# Nanobody design against a Weizmannia acidilactici toxin domain

The target was the polymorphic toxin type 50 domain-containing protein from Weizmannia acidilactici.

Target sequence: MRNKIKNGVITTNINPEKQARHIYGNPSYEAYKNKLEKKGIHGLSYIIISQEEAQKLVKKYAGTGRIWLNGLKFANKETILNNEQKIGYYVDIEGNHILTSVFDIRYSKTGVHIFPTKGDG

Starting nanobody (numbered sequentially, not by an antibody scheme): QVKLQESGGGLVQPGESLTLSCAVSVRIESLLALGWYRQAPGKQREMVASILSGGYTNYLDSVKGRFTVSRDNTKNTVKLQMNSLKPEDTAIYYCNAAQIVGSRLYNYWGQGTQVTVSS

Computed backbone of the complex, before any changes:
């Protein structure tokens, strides 16, 4: 799996449409937040850094973090725990906004996106 | 409390430009986000452009490429450069700031400035 990321078999280019769901104040962020709230899911984390900086972080860290599996298959998620740059806010279920440098990379065929996370799952 | 004061609105012809400015009463480096919303008569208020503390910018699709949001930390202002104005851009434009205090998010609004693009 790490080799497929490093070799470019799995793209590391950010998908702007998917990333927009995790950008504070973006219309896609607001729509997604409202959708989750209708399902009783509260707390939508967001980045505050530029698209260029987010892409730079993905290129730097992709394949280096904790890879998540579902059984033996890649679960399309990687957690980056050792980034030092603050990138955005993890929003917990109580509505607290917590500034953090820890993020997930979510992989898909059409590109990746990132979002702040607690780092434990 | 964050106080916001807009300026730069007015009446213009289609295709002309305007620059909106917003003076902010706190250091803008301390804010999560600064931006511009607009509301036309009979319509819901909508985000036009915003800039996040980390530099990310958001734009409404219909203004992308025509409008530019920027901030000046020295003057403590946020600006909206509006080029190629259309009658559809006619609205009251509001400056907005988002601030996180004690892990809670607060929003502040200016009084608004009218932009009218003649048809």

All structures and binding changes here were computed predictions, not laboratory observations.

## Trial 1: Leu32 to Asn, Asn58 to Tyr, Arg104 to Asp

In the starting design, the first reference, Leu32 (CDR1) packed against target Tyr24, Tyr46 and Tyr89. Asn58 (CDR2) hydrogen-bonded to target Asn26 and the Tyr24 backbone, and Arg104 (CDR3) to the target backbone at Glu94 and Gly95. Predicted affinity was far lower. No reliable binding arrangement emerged, so blame could not be assigned, though losing a hydrophobic anchor and reversing a charge were plausible causes.

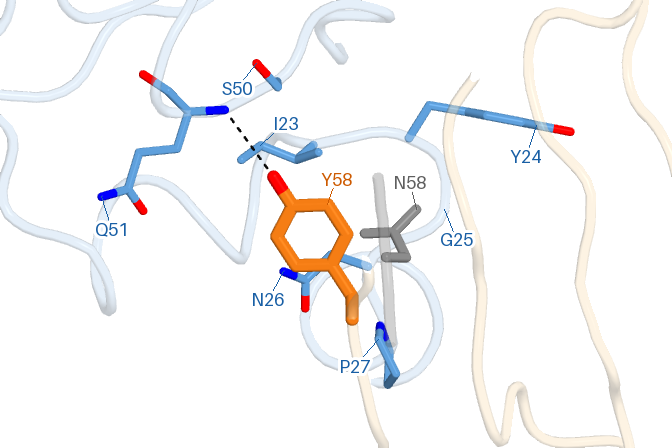
Asn58 to Tyr near target Tyr24, Gly25 and Asn26, with the old side chain gray, the new one orange and target residues blue. These views use one predicted model apiece and draw its polar contacts as dashes; the description keeps to bonds found in a majority of the models.

## Trial 2: Leu52 to Met, Gly55 to Pro

In CDR2, Leu52 lay against target Tyr24 and Ile48, while Gly55 grazed target Ile48 and Ser50. Predicted affinity was essentially unchanged, and the reference stayed. Met52 touched target Ile23 and Tyr24, and Pro55 target Ile49 and Ser50. Binder Gly54 lost a backbone hydrogen bond while Tyr56 gained others, so the changes may have cancelled.

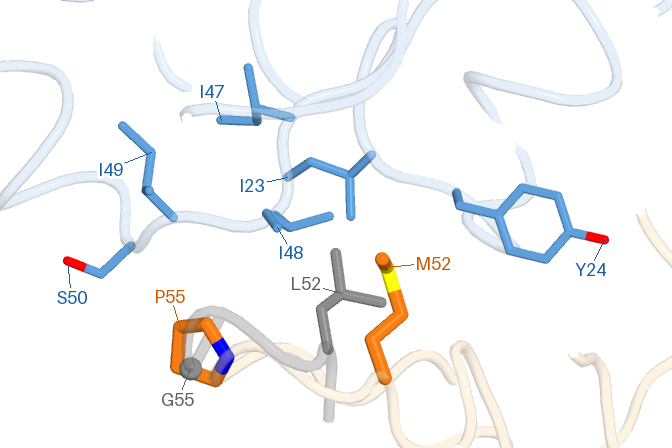
Leu52 to Met and Gly55 to Pro, with target Ile23, Tyr24, Ile48 and Ser50.

## Trial 3: Gly54 to Trp, Tyr56 to Ser

Gly54 (CDR2) shared a backbone hydrogen bond with target Ile48, and Tyr56 covered target Ile23, Ile49, Ser50 and Gln51. The variant was level with the reference by the score and was not adopted. Ser56 touched only target Ser50, but Trp54 packed against Ile48, perhaps making up for the missing ring.

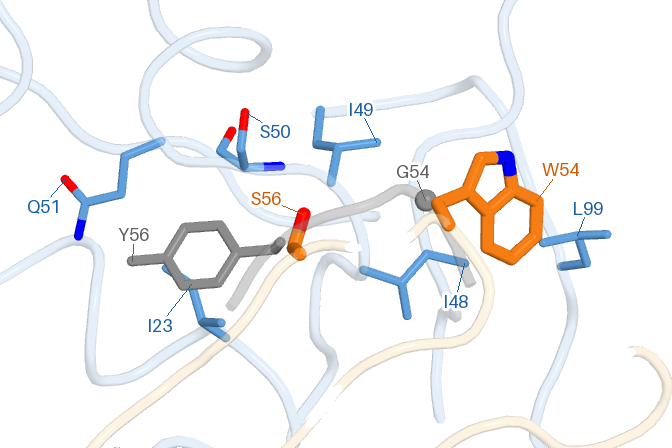
Gly54 to Trp and Tyr56 to Ser, with target Ile48, Ile49 and Ser50.

## Trial 4: Asn58 to Asp, Ser103 to Thr, Arg104 to Tyr

Asn58 bonded to target Tyr24 and Asn26. In CDR3, Ser103 touched target Asn96 and paired backbones with His97, while Arg104 bonded to Glu94 and Gly95. These swaps were expected to reduce affinity sharply. Asp58 kept only the Asn26 bond, Thr103 lost the backbone pairing, and Tyr104 found no lasting partner. The missing hydrogen bonds probably added up.

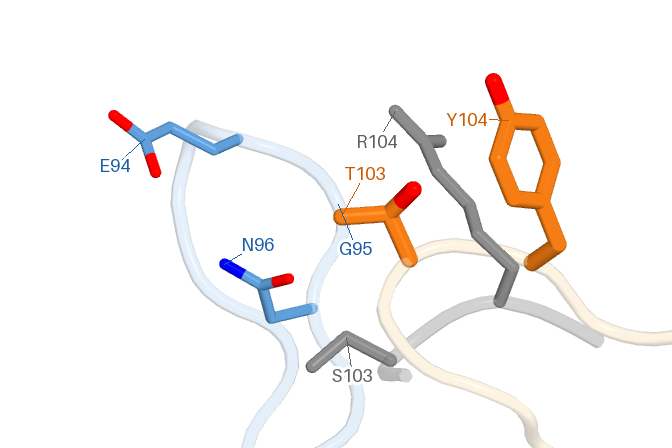
Ser103 to Thr and Arg104 to Tyr near target Glu94, Gly95 and Asn96, with the old binder laid onto the new pose.

## Trial 5: Ala98 to Asn, Ile100 to Asp

In CDR3, Ala98 sat against target Tyr24, and Ile100 against target Tyr89 and His97. The pair was expected to hurt badly. The complex could not be modelled with confidence. Polar groups pressed against these rings may have given up water without adequate compensation.

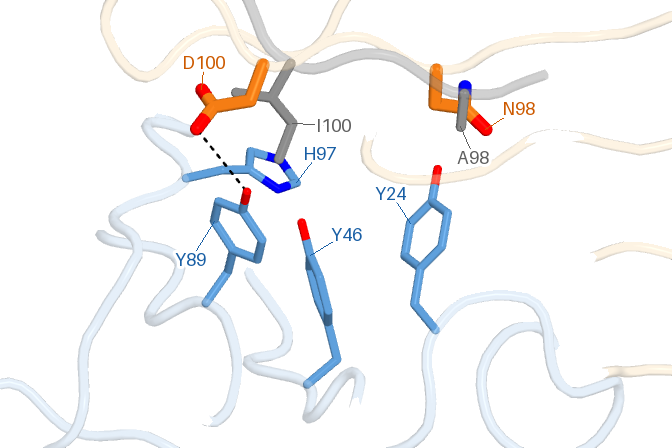
Ala98 to Asn and Ile100 to Asp, with target Tyr24, Tyr89 and His97.

## Trial 6: Tyr56 to Arg, Ala98 to Gln

Tyr56 spanned target Ile23 and Ile49 through Gln51, and Ala98 touched target Tyr24. The result was far inferior by the score. Arg56 retained Ile23 and Ser50, and Gln98 hydrogen-bonded to Tyr24, but binder Ala33, Gly54 and Asn58 all lost interactions. The longer side chain at 98 may have disturbed the fit around Tyr24.

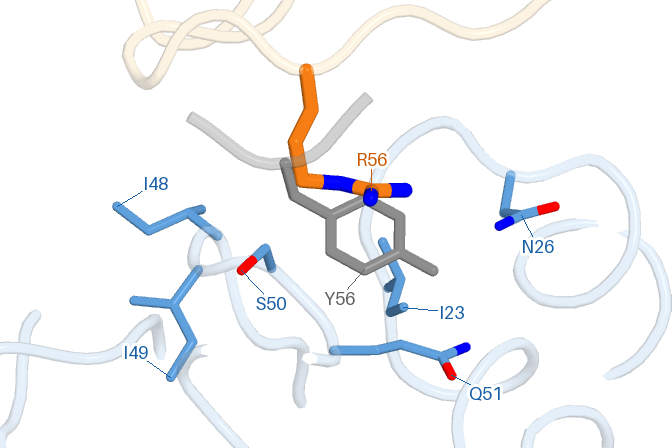
Tyr56 to Arg, with target Ile23, Ile49, Ser50 and Gln51.

## Trial 7: Leu52 to Asn, Asn58 to Arg

Leu52 packed against target Tyr24 and Ile48, and Asn58 bonded to target Tyr24 and Asn26. Predicted affinity fell steeply. Asn52 traded its packing for a bond to the Ile48 backbone, while Arg58 merely leaned on Asn26. Losing nonpolar contact and hydrogen bonds together was probably too costly.

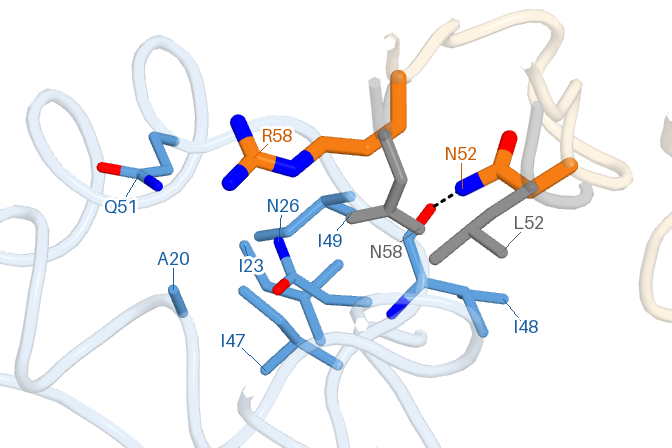
Leu52 to Asn and Asn58 to Arg, with target Ile23, Asn26 and Ile48.

## Trial 8: Leu52 to Thr, Gly54 to Leu, Ala98 to Asn

Leu52 and Gly54 both met target Ile48, while Leu52 and Ala98 both touched target Tyr24. This combination was expected to reduce affinity greatly. Thr52 and Leu54 packed against Ile48, and Asn98 bonded to Tyr24, but binder Tyr56 and Asn58 lost contacts. Enlarging residue 98 had now accompanied repeated large losses, making it the leading suspect.

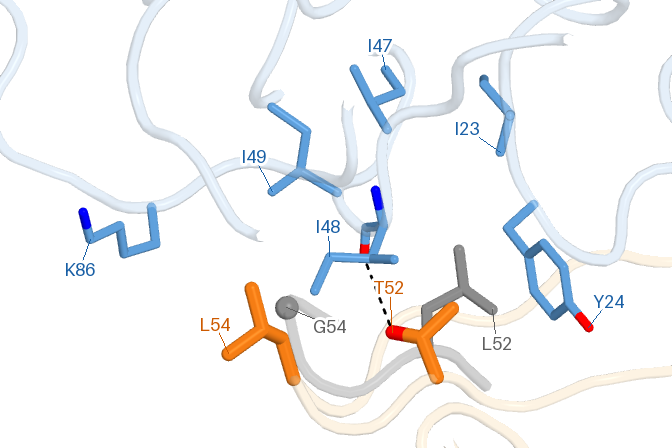
Leu52 to Thr and Gly54 to Leu, with target Tyr24, Ile48 and Ile49.

## Trial 9: Ile100 to Pro, Leu105 to Lys

In CDR3, Ile100 touched target Tyr89 and His97, and Leu105 target Tyr24 and His97. Predicted affinity was much lower. Both replacements kept those partners, but Lys105 brought positive charge near target Lys33, and binder Asn58 lost its hydrogen bonds. Repulsion was a likely contributor, and proline may also have strained the loop.

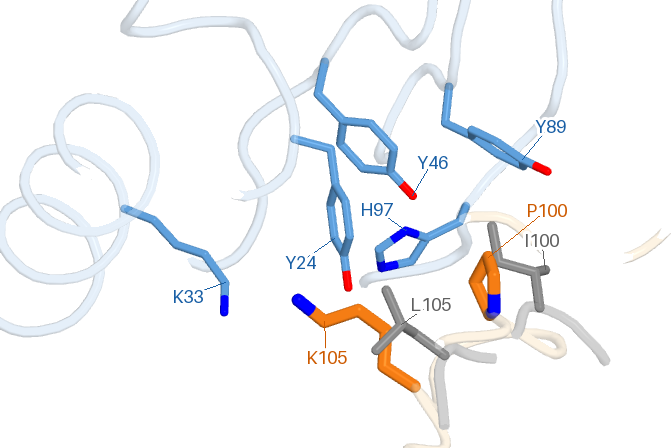
Ile100 to Pro and Leu105 to Lys, with target Tyr24, Lys33, Tyr89 and His97.

## Trial 10: Ala33 to Gly, Leu52 to Thr

Ala33 (CDR1) touched target Tyr24, as did Leu52, which also reached Ile48. The swaps were expected to neither help nor hurt, and the reference stood. Gly33 made no persistent contact, while Thr52 packed against Ile48 and bonded to its backbone. This tolerance suggested that Thr52 alone had not caused the loss in trial 8.

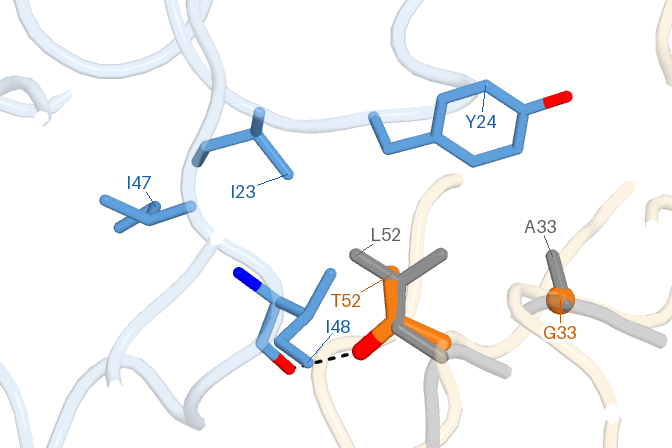
Ala33 to Gly and Leu52 to Thr, with target Tyr24 and Ile48.

## Trial 11: Leu52 to Ile, Asn107 to Lys

Leu52 lay against target Tyr24 and Ile48, while Asn107 (CDR3) only brushed Tyr24. The pair was expected to enhance affinity, and it became the reference. Ile52 and Lys107 kept the same partners, and binder Ser103 gained a hydrogen bond to target Asn96. The contacts did not reveal which swap helped.

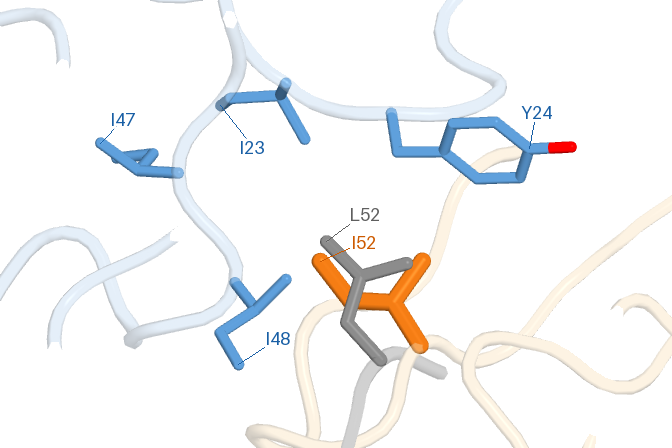
Leu52 to Ile, with target Ile23, Tyr24 and Ile48.

## Trial 12: Gly55 to Val, Leu105 to Arg

Gly55 had no regular partner in the new reference, and Leu105 packed against target Tyr24 and His97. By the score, the variant was much inferior. Val55 reached target Ser50, but binder Gly54 and Asn58 lost bonds to the target backbone. Arg105 kept its packing yet approached target Lys33, again suggesting charge repulsion.

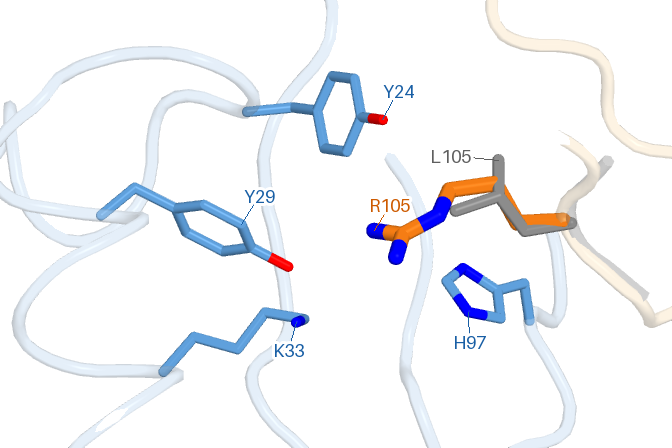
Leu105 to Arg, with target Tyr24, Lys33 and His97.

## Trial 13: Leu32 to Lys, Arg104 to Tyr

Leu32 rested against target Tyr24 and Tyr46, and Arg104 bonded to the target's Glu94 backbone. These changes were expected to hurt severely. No dependable pose was found. As in trial 1, the variant gave up both a leucine suited to aromatic neighbours and an arginine able to reach backbone carbonyls, and either could have mattered.

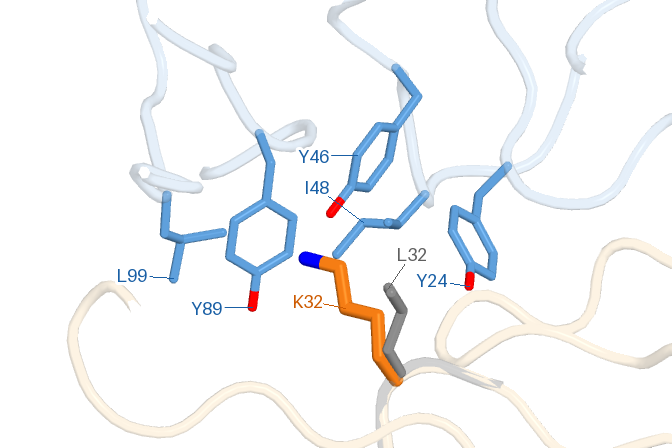
Leu32 to Lys near target Tyr24, Tyr46 and Tyr89, with the variant laid onto the earlier design's pose.

## Trial 14: Gly54 to Leu, Asn58 to Tyr

Gly54 paired backbones with target Ile48, and Asn58 bonded to target Asn26 and the Tyr24 backbone. Predicted affinity was higher, so both swaps joined the reference. Leu54 packed against target Ile48 and Ile49, and Tyr58 against Ile23, Gly25 and Asn26. The binder's Ser50 also bonded to the target's Gly25 backbone. Broader packing apparently outweighed the lost bonds. Both swaps had appeared in losing variants, where their companions now looked more responsible.

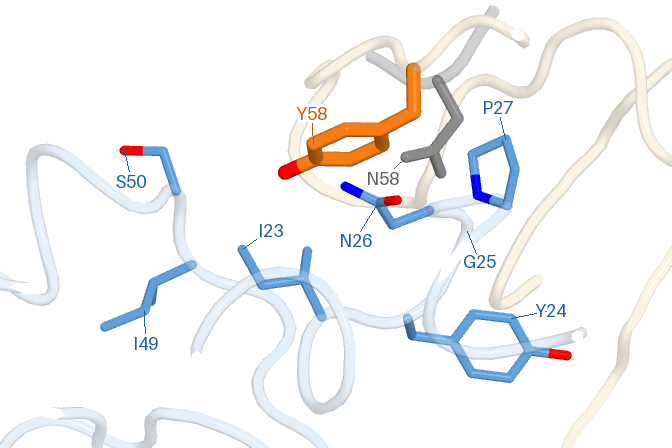
Asn58 to Tyr, with target Ile23, Gly25 and Asn26.

## Trial 15: Ile52 to Met, Gln99 to Arg

Ile52 touched target Tyr24 and Ile48, while Gln99 (CDR3) had no consistent partner. Predicted affinity hardly moved, and neither swap was kept. Met52 added target Gly25, Arg99 stayed unengaged, and binder Tyr56 exchanged some contacts for others. Methionine seemed a comparable hydrophobic filler.

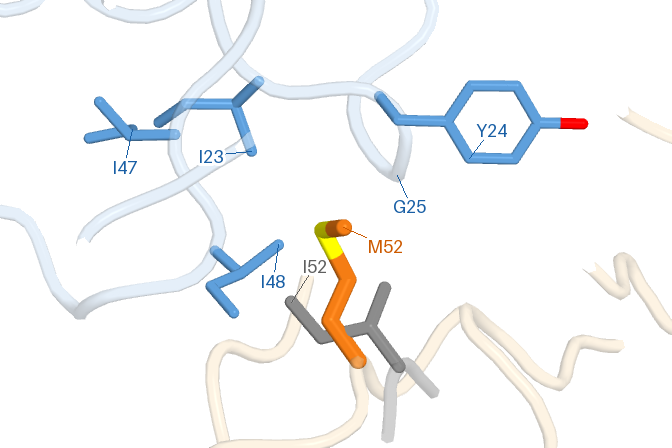
Ile52 to Met, with target Tyr24, Gly25 and Ile48.

## Trial 16: Leu32 to Ile, Leu105 to Phe

Both leucines packed against target Tyr24, with Leu32 also meeting Tyr46 and Leu105 meeting His97. The swaps were expected to reduce affinity. Phe105 kept both partners, but Ile32 only skimmed the target tyrosines. Leucine's shape, as well as its hydrophobicity, probably mattered at 32.

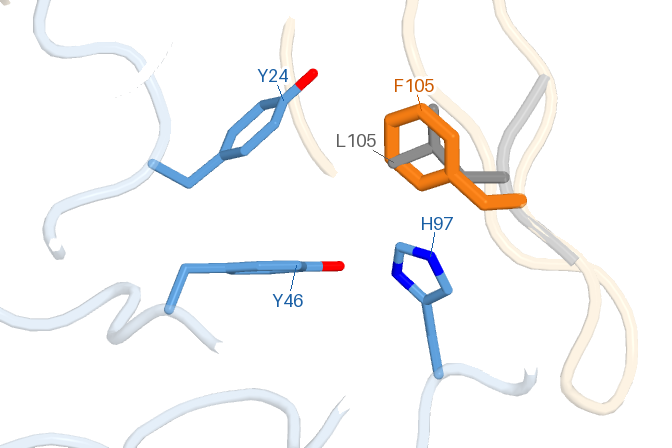
Leu105 to Phe, with target Tyr24, Tyr46 and His97.

## Trial 17: Leu32 to Ser, Ile52 to Tyr

Leu32 contacted target Tyr24 and Tyr46, and Ile52 target Tyr24 and Ile48. The design was inferior by a wide margin on the score. Ser32 retained only a faint touch with target Tyr89. Tyr52 packed against Ile48 and bonded to the Tyr24 backbone, but binder Ser50 lost its hold on target Gly25. Serine was probably too small, and tyrosine possibly too bulky.

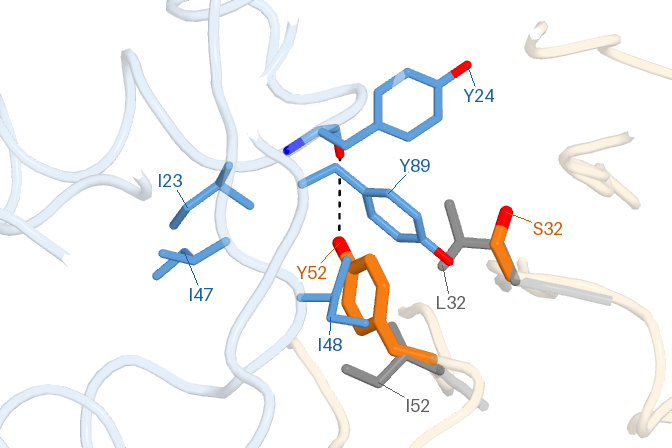
Leu32 to Ser and Ile52 to Tyr near target Tyr24, Ile48 and Tyr89, with the old binder laid onto the new pose.

## Trial 18: Ser53 to Asp, Ser103 to Pro

Ser53 (CDR2) grazed target Ile48, while Ser103 bonded to target Asn96 and the His97 backbone. Predicted affinity dropped heavily. Asp53 remained peripheral, Pro103 kept the backbone pairing but lost the Asn96 bond, and binder Leu54 left target Ile49. These modest changes did not fully explain so large a loss.

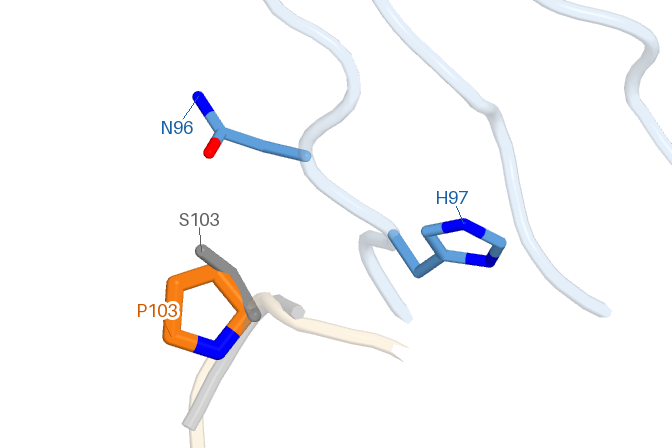
Ser103 to Pro, with target Asn96 and His97.

## Trial 19: Ala33 to Gly, Ile52 to Met, Ser103 to Arg

Ala33 and Ile52 touched target Tyr24, Ile52 also met Ile48, and Ser103 engaged target Asn96 and His97. The combination was superior by the score and became the reference. Gly33 lost contact, Met52 packed against target Gly25 and Ile48, and Arg103 reached target Ile98 while preserving the His97 pairing. Binder Leu32 added target Ile48 and Tyr89, and Leu54 added Lys86. Gly33 and Met52 had appeared in neutral variants, hinting at Arg103, but no trial isolated it.

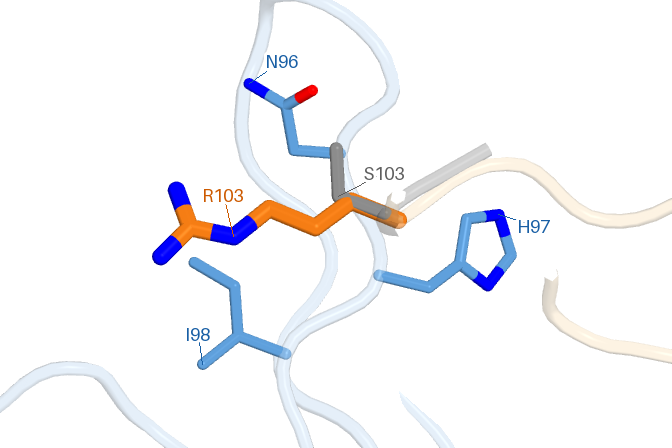
Ser103 to Arg, with target Asn96, His97 and Ile98.

## The resulting design

The overall best came from trial 19, with predicted affinity far higher than the start's. It carried Gly33, Met52, Leu54, Tyr58, Arg103 and Lys107. In its confidently modelled interface, Lys107 formed a salt bridge with target Glu30, a contact not seen when that swap was introduced.

Final sequence: QVKLQESGGGLVQPGESLTLSCAVSVRIESLLGLGWYRQAPGKQREMVASIMSLGYTYYLDSVKGRFTVSRDNTKNTVKLQMNSLKPEDTAIYYCNAAQIVGRRLYKYWGQGTQVTVSS

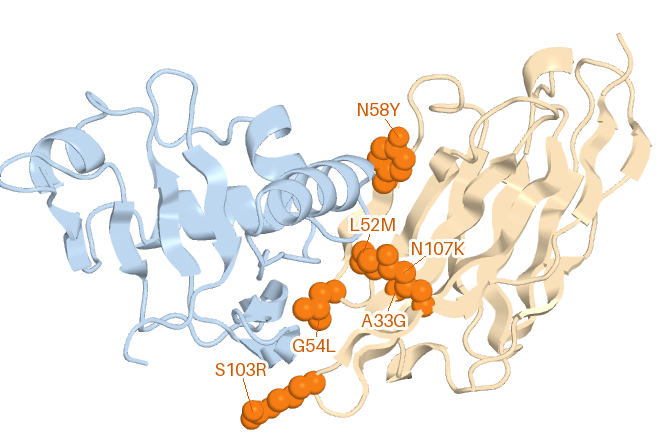
The whole final complex, with the target pale blue, the binder pale orange and side chains differing from the start as orange spheres.

## What this target wants from a binder

The predictions favored nonpolar packing around target Tyr24, Tyr46, Tyr89 and His97, supplied by binder Leu32, a small Ala98, Ile100 and Leu105. Along target Ile48 and Ile49, they favored a medium hydrophobic residue at binder 52 and leucine at 54, with Tyr56 and Tyr58 covering the target's loop around Asn26. At target Glu94 through His97, they favored backbone pairing from binder 103, where arginine fitted, and hydrogen bonds from Arg104.

They disfavored replacing binder Leu32 or Arg104, larger polar residues at 98, aspartate at 100, proline at 100 or 103, and positive charge at 105 near target Lys33. Because every trial combined swaps, these preferences remained inferences, strongest where the same pattern recurred.